# Substitutions in a minibinder against a blue copper domain protein

## The starting design

The starting design is a 66-residue minibinder that rests its second and third helices against a blue (type 1) copper domain-containing protein from Bacteroidota. All structures and binding outcomes here are computed predictions, not measurements.

Target sequence: MVVEETPAVEEVVMDETPVTEIIKLEEVEGAFTTTELNLKPGTYSFEVTNNGIDHEVAFVLAPNKEDIQESDFIADAMLTKTIKDGETASSKVPVTLEKGEYVYFCPLNNTPKYKLIVE

Starting binder: QEELDREFLDLLEYLKREFKGAEAPLAFWLFLRYYLNGDSEEQRRRIIRFLRRFIRRFRRRRRRRR

Folding the sequences together gives this model.
Amino acid sequence: MVVEETPAVEEVVMDETPVTEIIKLEEVEGAFTTTELNLKPGTYSFEVTNNGIDHEVAFVLAPNKEDIQESDFIADAMLTKTIKDGETASSKVPVTLEKGEYVYFCPLNNTPKYKLIVE
Amino acid sequence: QEELDREFLDLLEYLKREFKGAEAPLAFWLFLRYYLNGDSEEQRRRIIRFLRRFIRRFRRRRRRRR
Repeated sequence: MVVEETPAVEEVVMDETPVTEIIKLEEVEGAFTTTELNLKPGTYSFEVTNNGIDHEVAFVLAPNKEDIQESDFIADAMLTKTIKDGETASSKVPVTLEKGEYVYFCPLNNTPKYKLIVE
Repeated sequence: QEELDREFLDLLEYLKREFKGAEAPLAFWLFLRYYLNGDSEEQRRRIIRFLRRFIRRFRRRRRRRR
């Protein structure tokens, strides 16, 4: 057979699965502790910790635009669950981000919208 | 099943009526998304508990502002 078909097809696909970079964020009352993110285009997972907030919080990533609506949410960045004080949760699906400007925030924690710039 | 759904929807409607800030529609959708995405009765009950706690927080804030 050709040039070791098995390694080129199966392992290349499996081994070439894009490396998902983990972005670790922490929420405190009314804010994220990271106030801006600067990334390259790529595939990411968001890991969010609730540090000291006595209610559930979440995570929203959306394009940086006026009047963001729920239809603008980048669904893949949604955490697998809401998180209570002391918990950490991650986005379930890797998020591929293209060049552009985004914002992240938490409506359940009344945070500002923070810029996530991909360039 | 249907009892949990009714309880959840009643709480969510209460939140929609009482929580009028600019972020209210977004919070509403987050609770709905997490409830619908729940893989189990346990996950759905957790979301209901969080929603109740969330509502209680707003009740406290409104009373203090009087």

On helix 2, Leu26, Leu30 and Phe31 cover a hydrophobic patch that includes the target's Val60, Phe73, Pro107 and Leu108. Trp29 hydrogen-bonds to target Glu70, and Tyr34 lies along the target loop from Met78 to Thr82. Helix 3 brings Arg46 and Phe50 to a more polar area around target Glu56, Lys81, Lys84 and Glu87.

Each step is compared with the parent sequence, meaning the best design so far. Residues belong to the binder unless identified as the target's.

## Step 1: P25R and L26S

P25R with L26S is computed to be favorable. Pro25 has no stable partner, whereas Arg25 forms a salt bridge with target Glu70. The smaller Ser26 keeps leucine's contacts with target Phe73 and Pro107 but releases the target's Gln69, Glu70 and Phe105, and Trp29 now reaches target Ala75 and Met78. Either charge pairing or reduced bulk could help seat the helix. Both substitutions enter the parent sequence.

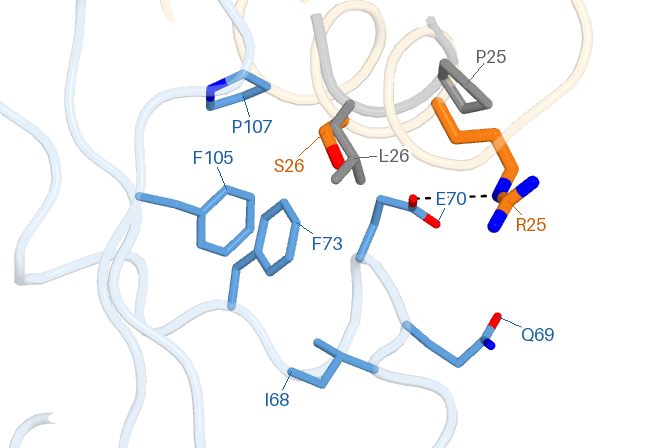
P25R and L26S near target Glu70, Phe73 and Pro107, with old side chains gray, new ones orange and target residues blue. These views use one predicted model apiece and draw its polar contacts as dashes; a bond that most other predictions lack is treated as absent in the text.

## Step 2: W29K and Y34N

The variant with W29K and Y34N scores far below the parent sequence. Trp29 had covered target Glu70, Phe73, Ala75 and Met78, while Tyr34 lay along the neighboring loop. The variant cannot be placed reliably, so there are no new contacts to interpret. Losing both aromatic surfaces, or putting a charge beside hydrophobic residues, may be responsible.

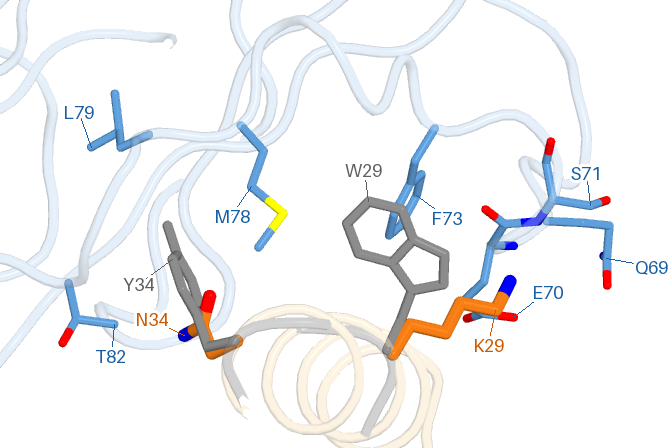
W29K and Y34N overlaid on the earlier pose, beside target Glu70, Phe73, Met78 and Leu79.

## Step 3: L30Y and R46L

Together, L30Y and R46L are expected to hurt badly, and no dependable binding arrangement emerges. Leu30 sits among target Ala58, Val60, Pro107 and Leu108, where a large ring with a hydroxyl may not fit. Leu46 also cannot reproduce arginine's salt bridges to target Glu56 and Glu87.

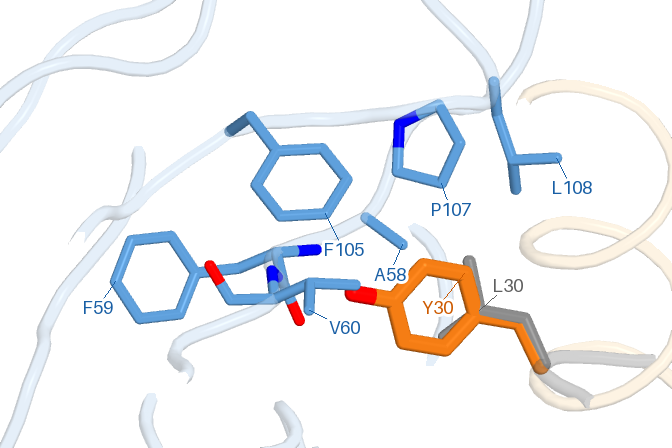
L30Y superimposed on the earlier pose, among target Ala58, Val60, Pro107 and Leu108.

## Step 4: A27R, R46M and R53M

The combination of A27R, R46M and R53M is computed to be unfavorable. The binder docks differently: Arg27, replacing an alanine that grazed target Leu108, takes over the pairing with target Glu56 from Arg46 and Arg53. Met46 moves to target Phe105, and Met53 to target Phe73 and Met78. Moving charge onto helix 2 while making helix 3 more hydrophobic plausibly drives the rearrangement.

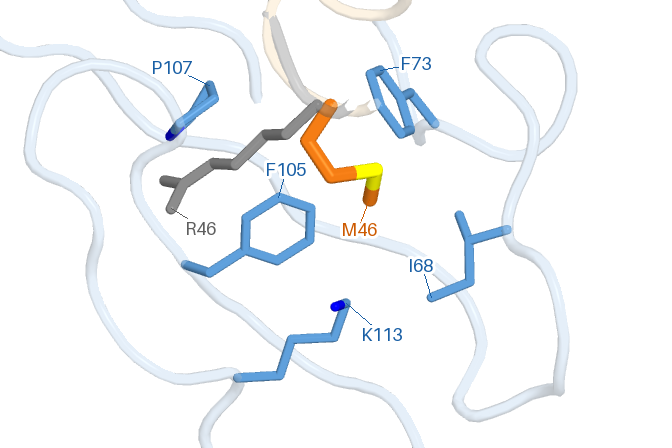
R46M near target Phe73, Phe105 and Pro107, with the old binder overlaid on the new pose.

## Step 5: R25E and N37V

With R25E and N37V, the design scores far below the parent sequence. The salt bridge from position 25 to target Glu70 disappears, and the two glutamates probably repel each other. Position 37 gives up only a marginal contact with target Met78, while Arg57 loses its hydrogen bond to target His55. Charge reversal is a plausible cause, though it is not tested alone.

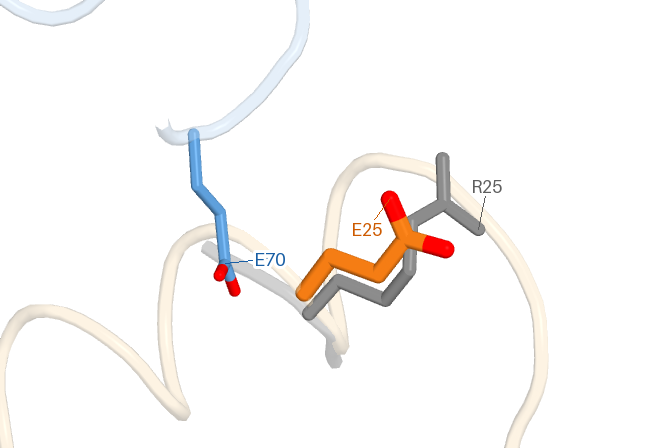
R25E beside target Glu70.

## Step 6: R25P and F50R

Pairing R25P with F50R is expected to hurt. Proline forfeits the salt bridge to target Glu70. Arg50 exchanges phenylalanine's packing against target Thr82 and Leu108 for salt bridges to target Glu56 and Glu87, but it also approaches the positive target Lys81. Meanwhile, Arg46 loses its links to target Glu56 and Thr82, suggesting that the arginines compete for partners.

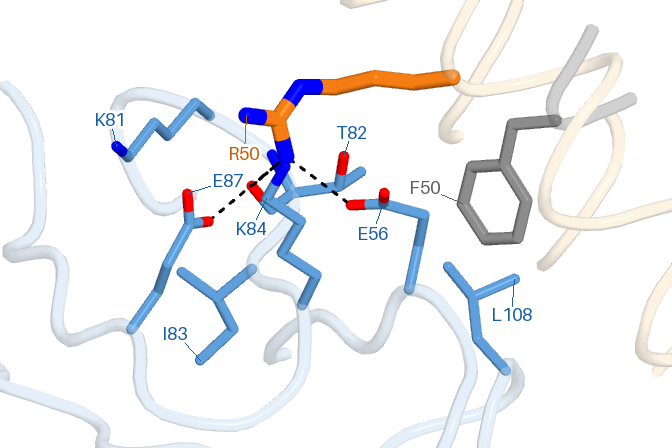
F50R among target Glu56, Lys81, Thr82 and Glu87.

## Step 7: R46E and F50N

R46E with F50N is computed to be strongly favorable. Arg46 had paired with target Glu56 and Glu87 while lying near the like charge of target Lys84. Glu46 instead forms a salt bridge with target Lys81, although target Glu87 remains close. Asn50 stays against target Glu56 and hydrogen-bonds to target Thr82, so a small amide may suit this polar surface better than a ring.

On helix 2, Glu23 gains contact with target Leu108, Ser26 with target Glu70, and Phe31 with target Thr82, while Leu30 leaves target Ala58 and Val60. Both substitutions are carried forward and share the credit.

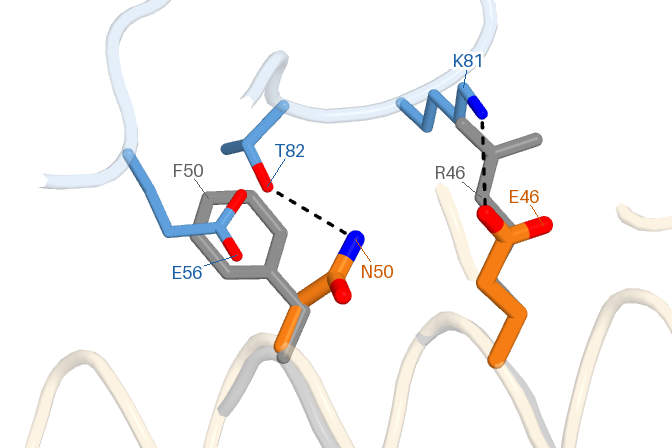
R46E and F50N near target Glu56, Lys81 and Thr82, with the old binder superimposed on the new pose.

## Step 8: A22P and L30I

A22P plus L30I scores far below the updated parent sequence. Position 22 only brushes target Glu70 in either form. Ile30 meets target Ala58, Met78 and Pro107 where leucine met target Leu108. Glu23 also loses target Leu108, and Ile47 loses target Lys81. Proline or the beta-branched isoleucine might disturb helix 2, but the contacts do not clearly explain so large a drop.

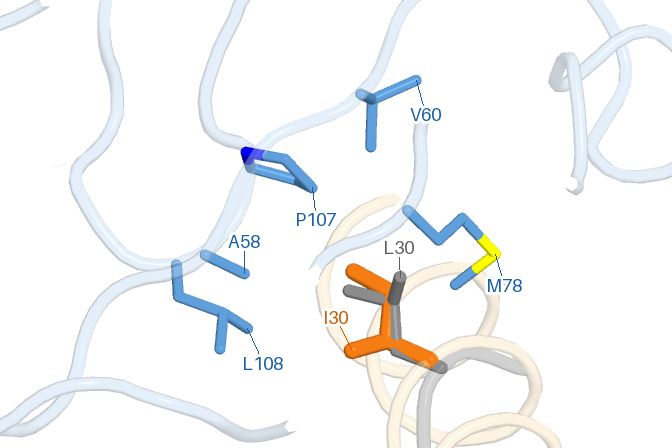
L30I surrounded by target Ala58, Met78, Pro107 and Leu108.

## Step 9: A27V and F31S

Introducing A27V and F31S is expected to hurt considerably. Val27 engages target Leu108 more fully than alanine does, but Ser31 loses the ring's contact with target Thr82. Glu23, Ser26 and Trp29 also shed contacts. The valine may push the helix outward, or the missing ring may leave it unsupported.

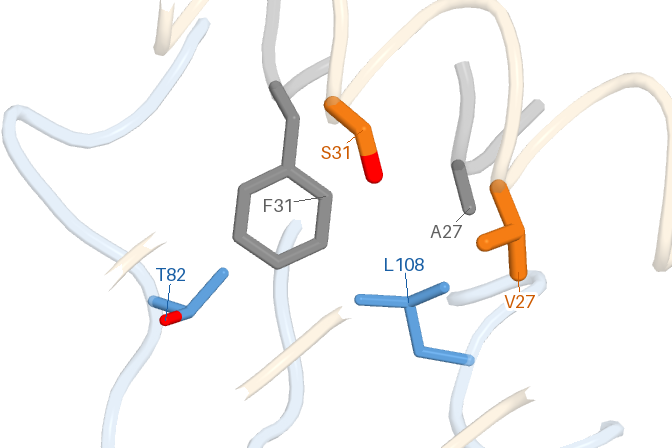
A27V and F31S beside target Thr82 and Leu108.

## Step 10: A27G, R33H and Y34T

Taken together, A27G, R33H and Y34T are computed to be highly unfavorable. Gly27 still grazes target Leu108, and His33 preserves the contact with target Met78. Thr34, however, reaches only target Lys81, where tyrosine spanned target Met78 through Thr82. Reduced loop coverage could explain the result, as could the lower helix propensity of glycine and threonine.

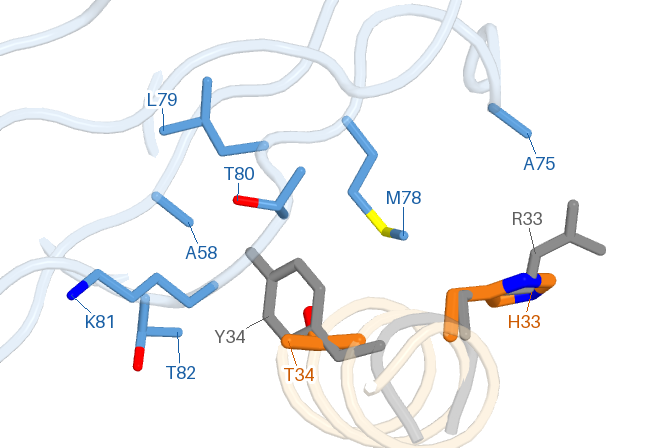
R33H and Y34T along the target loop from Met78 to Thr82.

## Step 11: W29V and Y34V

The W29V and Y34V variant scores far below the parent sequence. Val29 keeps contact with target Glu70 but lacks tryptophan's reach to target Phe73 and Met78. Val34 retains only target Thr80 and Lys81. Arg25 and Leu30 pack more extensively, yet this apparently fails to compensate for the lost rings.

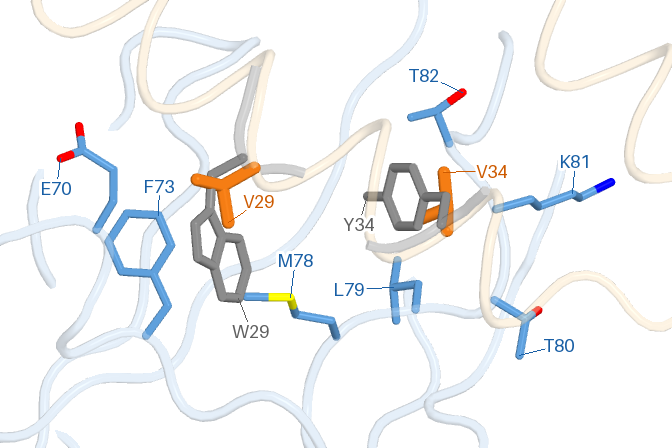
W29V and Y34V near target Glu70, Phe73, Met78, Thr80 and Lys81.

## Step 12: W29V, R33H and Y34N

Combining W29V, R33H and Y34N is expected to help. Val29 again touches only target Glu70. His33 keeps arginine's packing against target Met78 and adds a hydrogen bond to the backbone of target Ala75. Asn34 covers less than tyrosine, resting on target Thr80 and Lys81, but it hydrogen-bonds to the backbone of target Leu79.

Each substitution has already appeared in an unfavorable combination, so context matters. A reasonable inference is that histidine and asparagine together replace aromatic packing with hydrogen bonds to exposed backbone, which the Val34 side chain of step 11 cannot make. All three join the parent sequence.

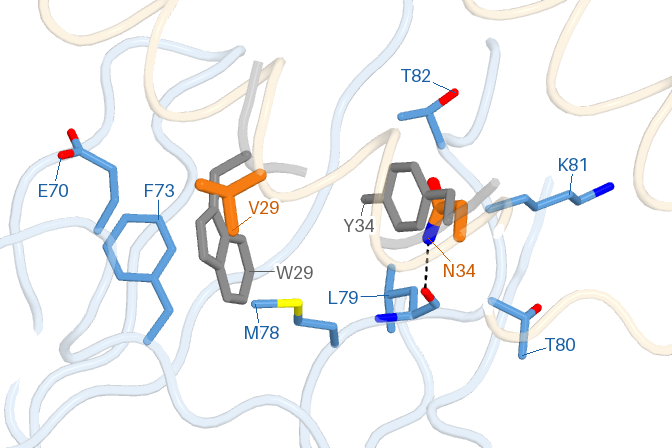
W29V and Y34N beside target Glu70, Leu79, Thr80 and Lys81.

## Step 13: K20P, L30I and N37V

K20P, L30I and N37V are computed to be roughly neutral as a set. Loop position 20 has no lasting target contact before or after. Ile30 trades target Met78 for target Ala58 and Pro107. Val37 adds packing against target Thr80 and keeps its backbone hydrogen bond to target Lys92, which needs no particular side chain. The added contacts bring no clear benefit, and the parent sequence stays.

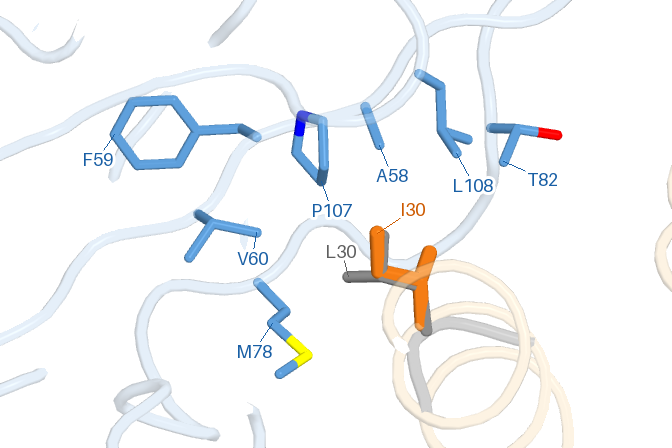
L30I among target Ala58, Val60, Met78, Pro107 and Leu108.

## Step 14: L30I and E41A

With L30I and E41A, the design scores about level with the parent sequence, which is retained. Ile30 keeps target Leu108 and exchanges target Val60 and Met78 for target Ala58. Neither residue at position 41 engages the target consistently. Isoleucine thus appears tolerated here, suggesting that the drop in step 8 involves Pro22 or the earlier sequence background.

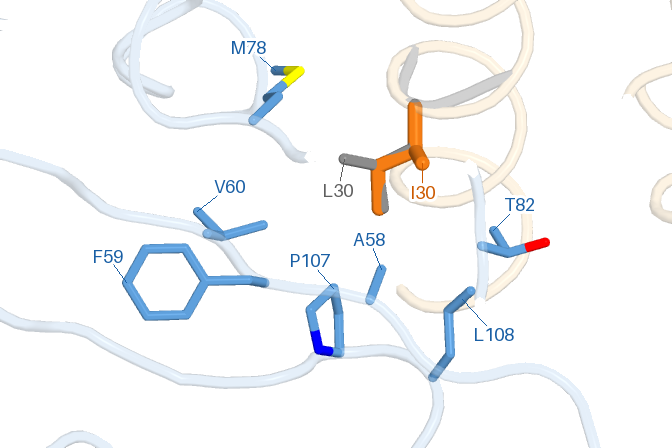
L30I near target Ala58, Val60, Met78 and Leu108.

## Step 15: E23L, Q43G and R53M

The set E23L, Q43G and R53M is computed to be unfavorable. Leu23 rests against target Leu108 as glutamate did, and Gly43 loses a faint contact with target Thr80. Met53 removes a like charge from beside target Lys84 but sacrifices the salt bridge to target Glu56. That loss, or glycine's flexibility within helix 3, may outweigh new hydrogen bonds from Asn50 and the Phe54 backbone.

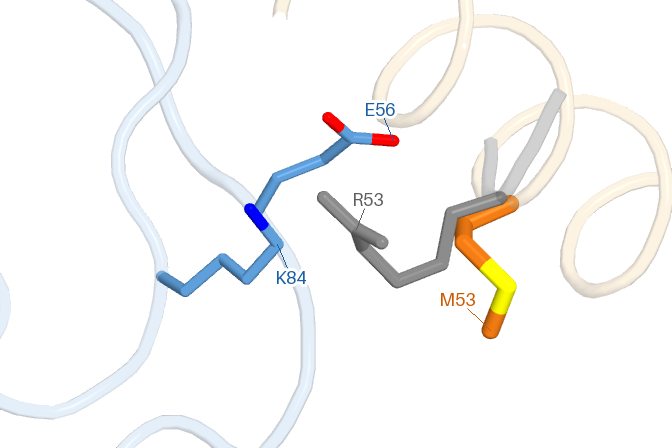
R53M beside target Glu56 and Lys84.

## Step 16: S26K, H33L and N50R

S26K, H33L and N50R together are expected to hurt severely, and the variant has no trustworthy placement. Judging from the parent sequence, lysine would crowd target Phe73 and Pro107 with a long, charged side chain. Leucine cannot make histidine's hydrogen bond to target Ala75, and arginine may be too long to reproduce asparagine's bonds to target Thr82. These effects cannot be separated.

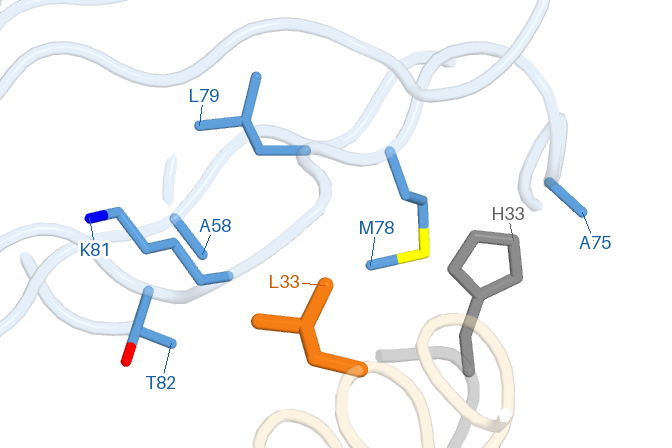
H33L overlaid on the earlier pose, near target Ala75, Met78 and Leu79.

## The final design

The best design is the one from step 12, which scores far above the start. It carries P25R, L26S, W29V, R33H, Y34N, R46E and F50N, and its interface is predicted with confidence.

Final binder: QEELDREFLDLLEYLKREFKGAEARSAFVLFLHNYLNGDSEEQRREIIRNLRRFIRRFRRRRRRRR

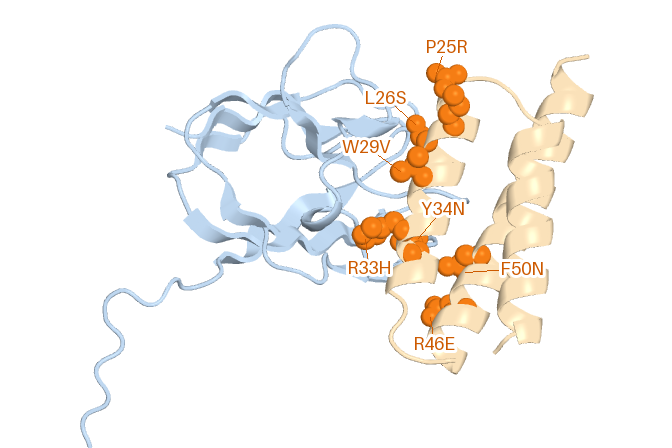
The final complex, with the target pale blue, the binder pale orange and side chains that differ from the start shown as orange spheres.

## What this target wants from a binder

The predictions favor a hydrophobic center bordered by compact polar side chains. Position 30 suits leucine, facing target Val60, Met78 and Leu108, with isoleucine tolerated in the final background. Phe31 against target Thr82 and Phe54 against target Leu108 extend this packing, while a small Ser26 fits beside target Phe73 and Pro107.

Around that center, the favored design hydrogen-bonds to the target's backbone: His33 to target Ala75, Asn34 to target Leu79, and Asn50 to target Thr82. Complementary charges line the edges, pairing Arg25 with target Glu70, Asp39 with target Lys92, Glu46 with target Lys81, and Arg53 with target Glu56.

The predictions disfavor variants that remove the positive charge at 25 or 53, put tyrosine at 30 or serine at 31, or place long, basic side chains at 26, 27, 29 or 50. Shrinking the aromatics at 29 and 34 is favorable only where Val29, His33 and Asn34 occur together. Because every step changes several residues, these preferences are best applied as combinations.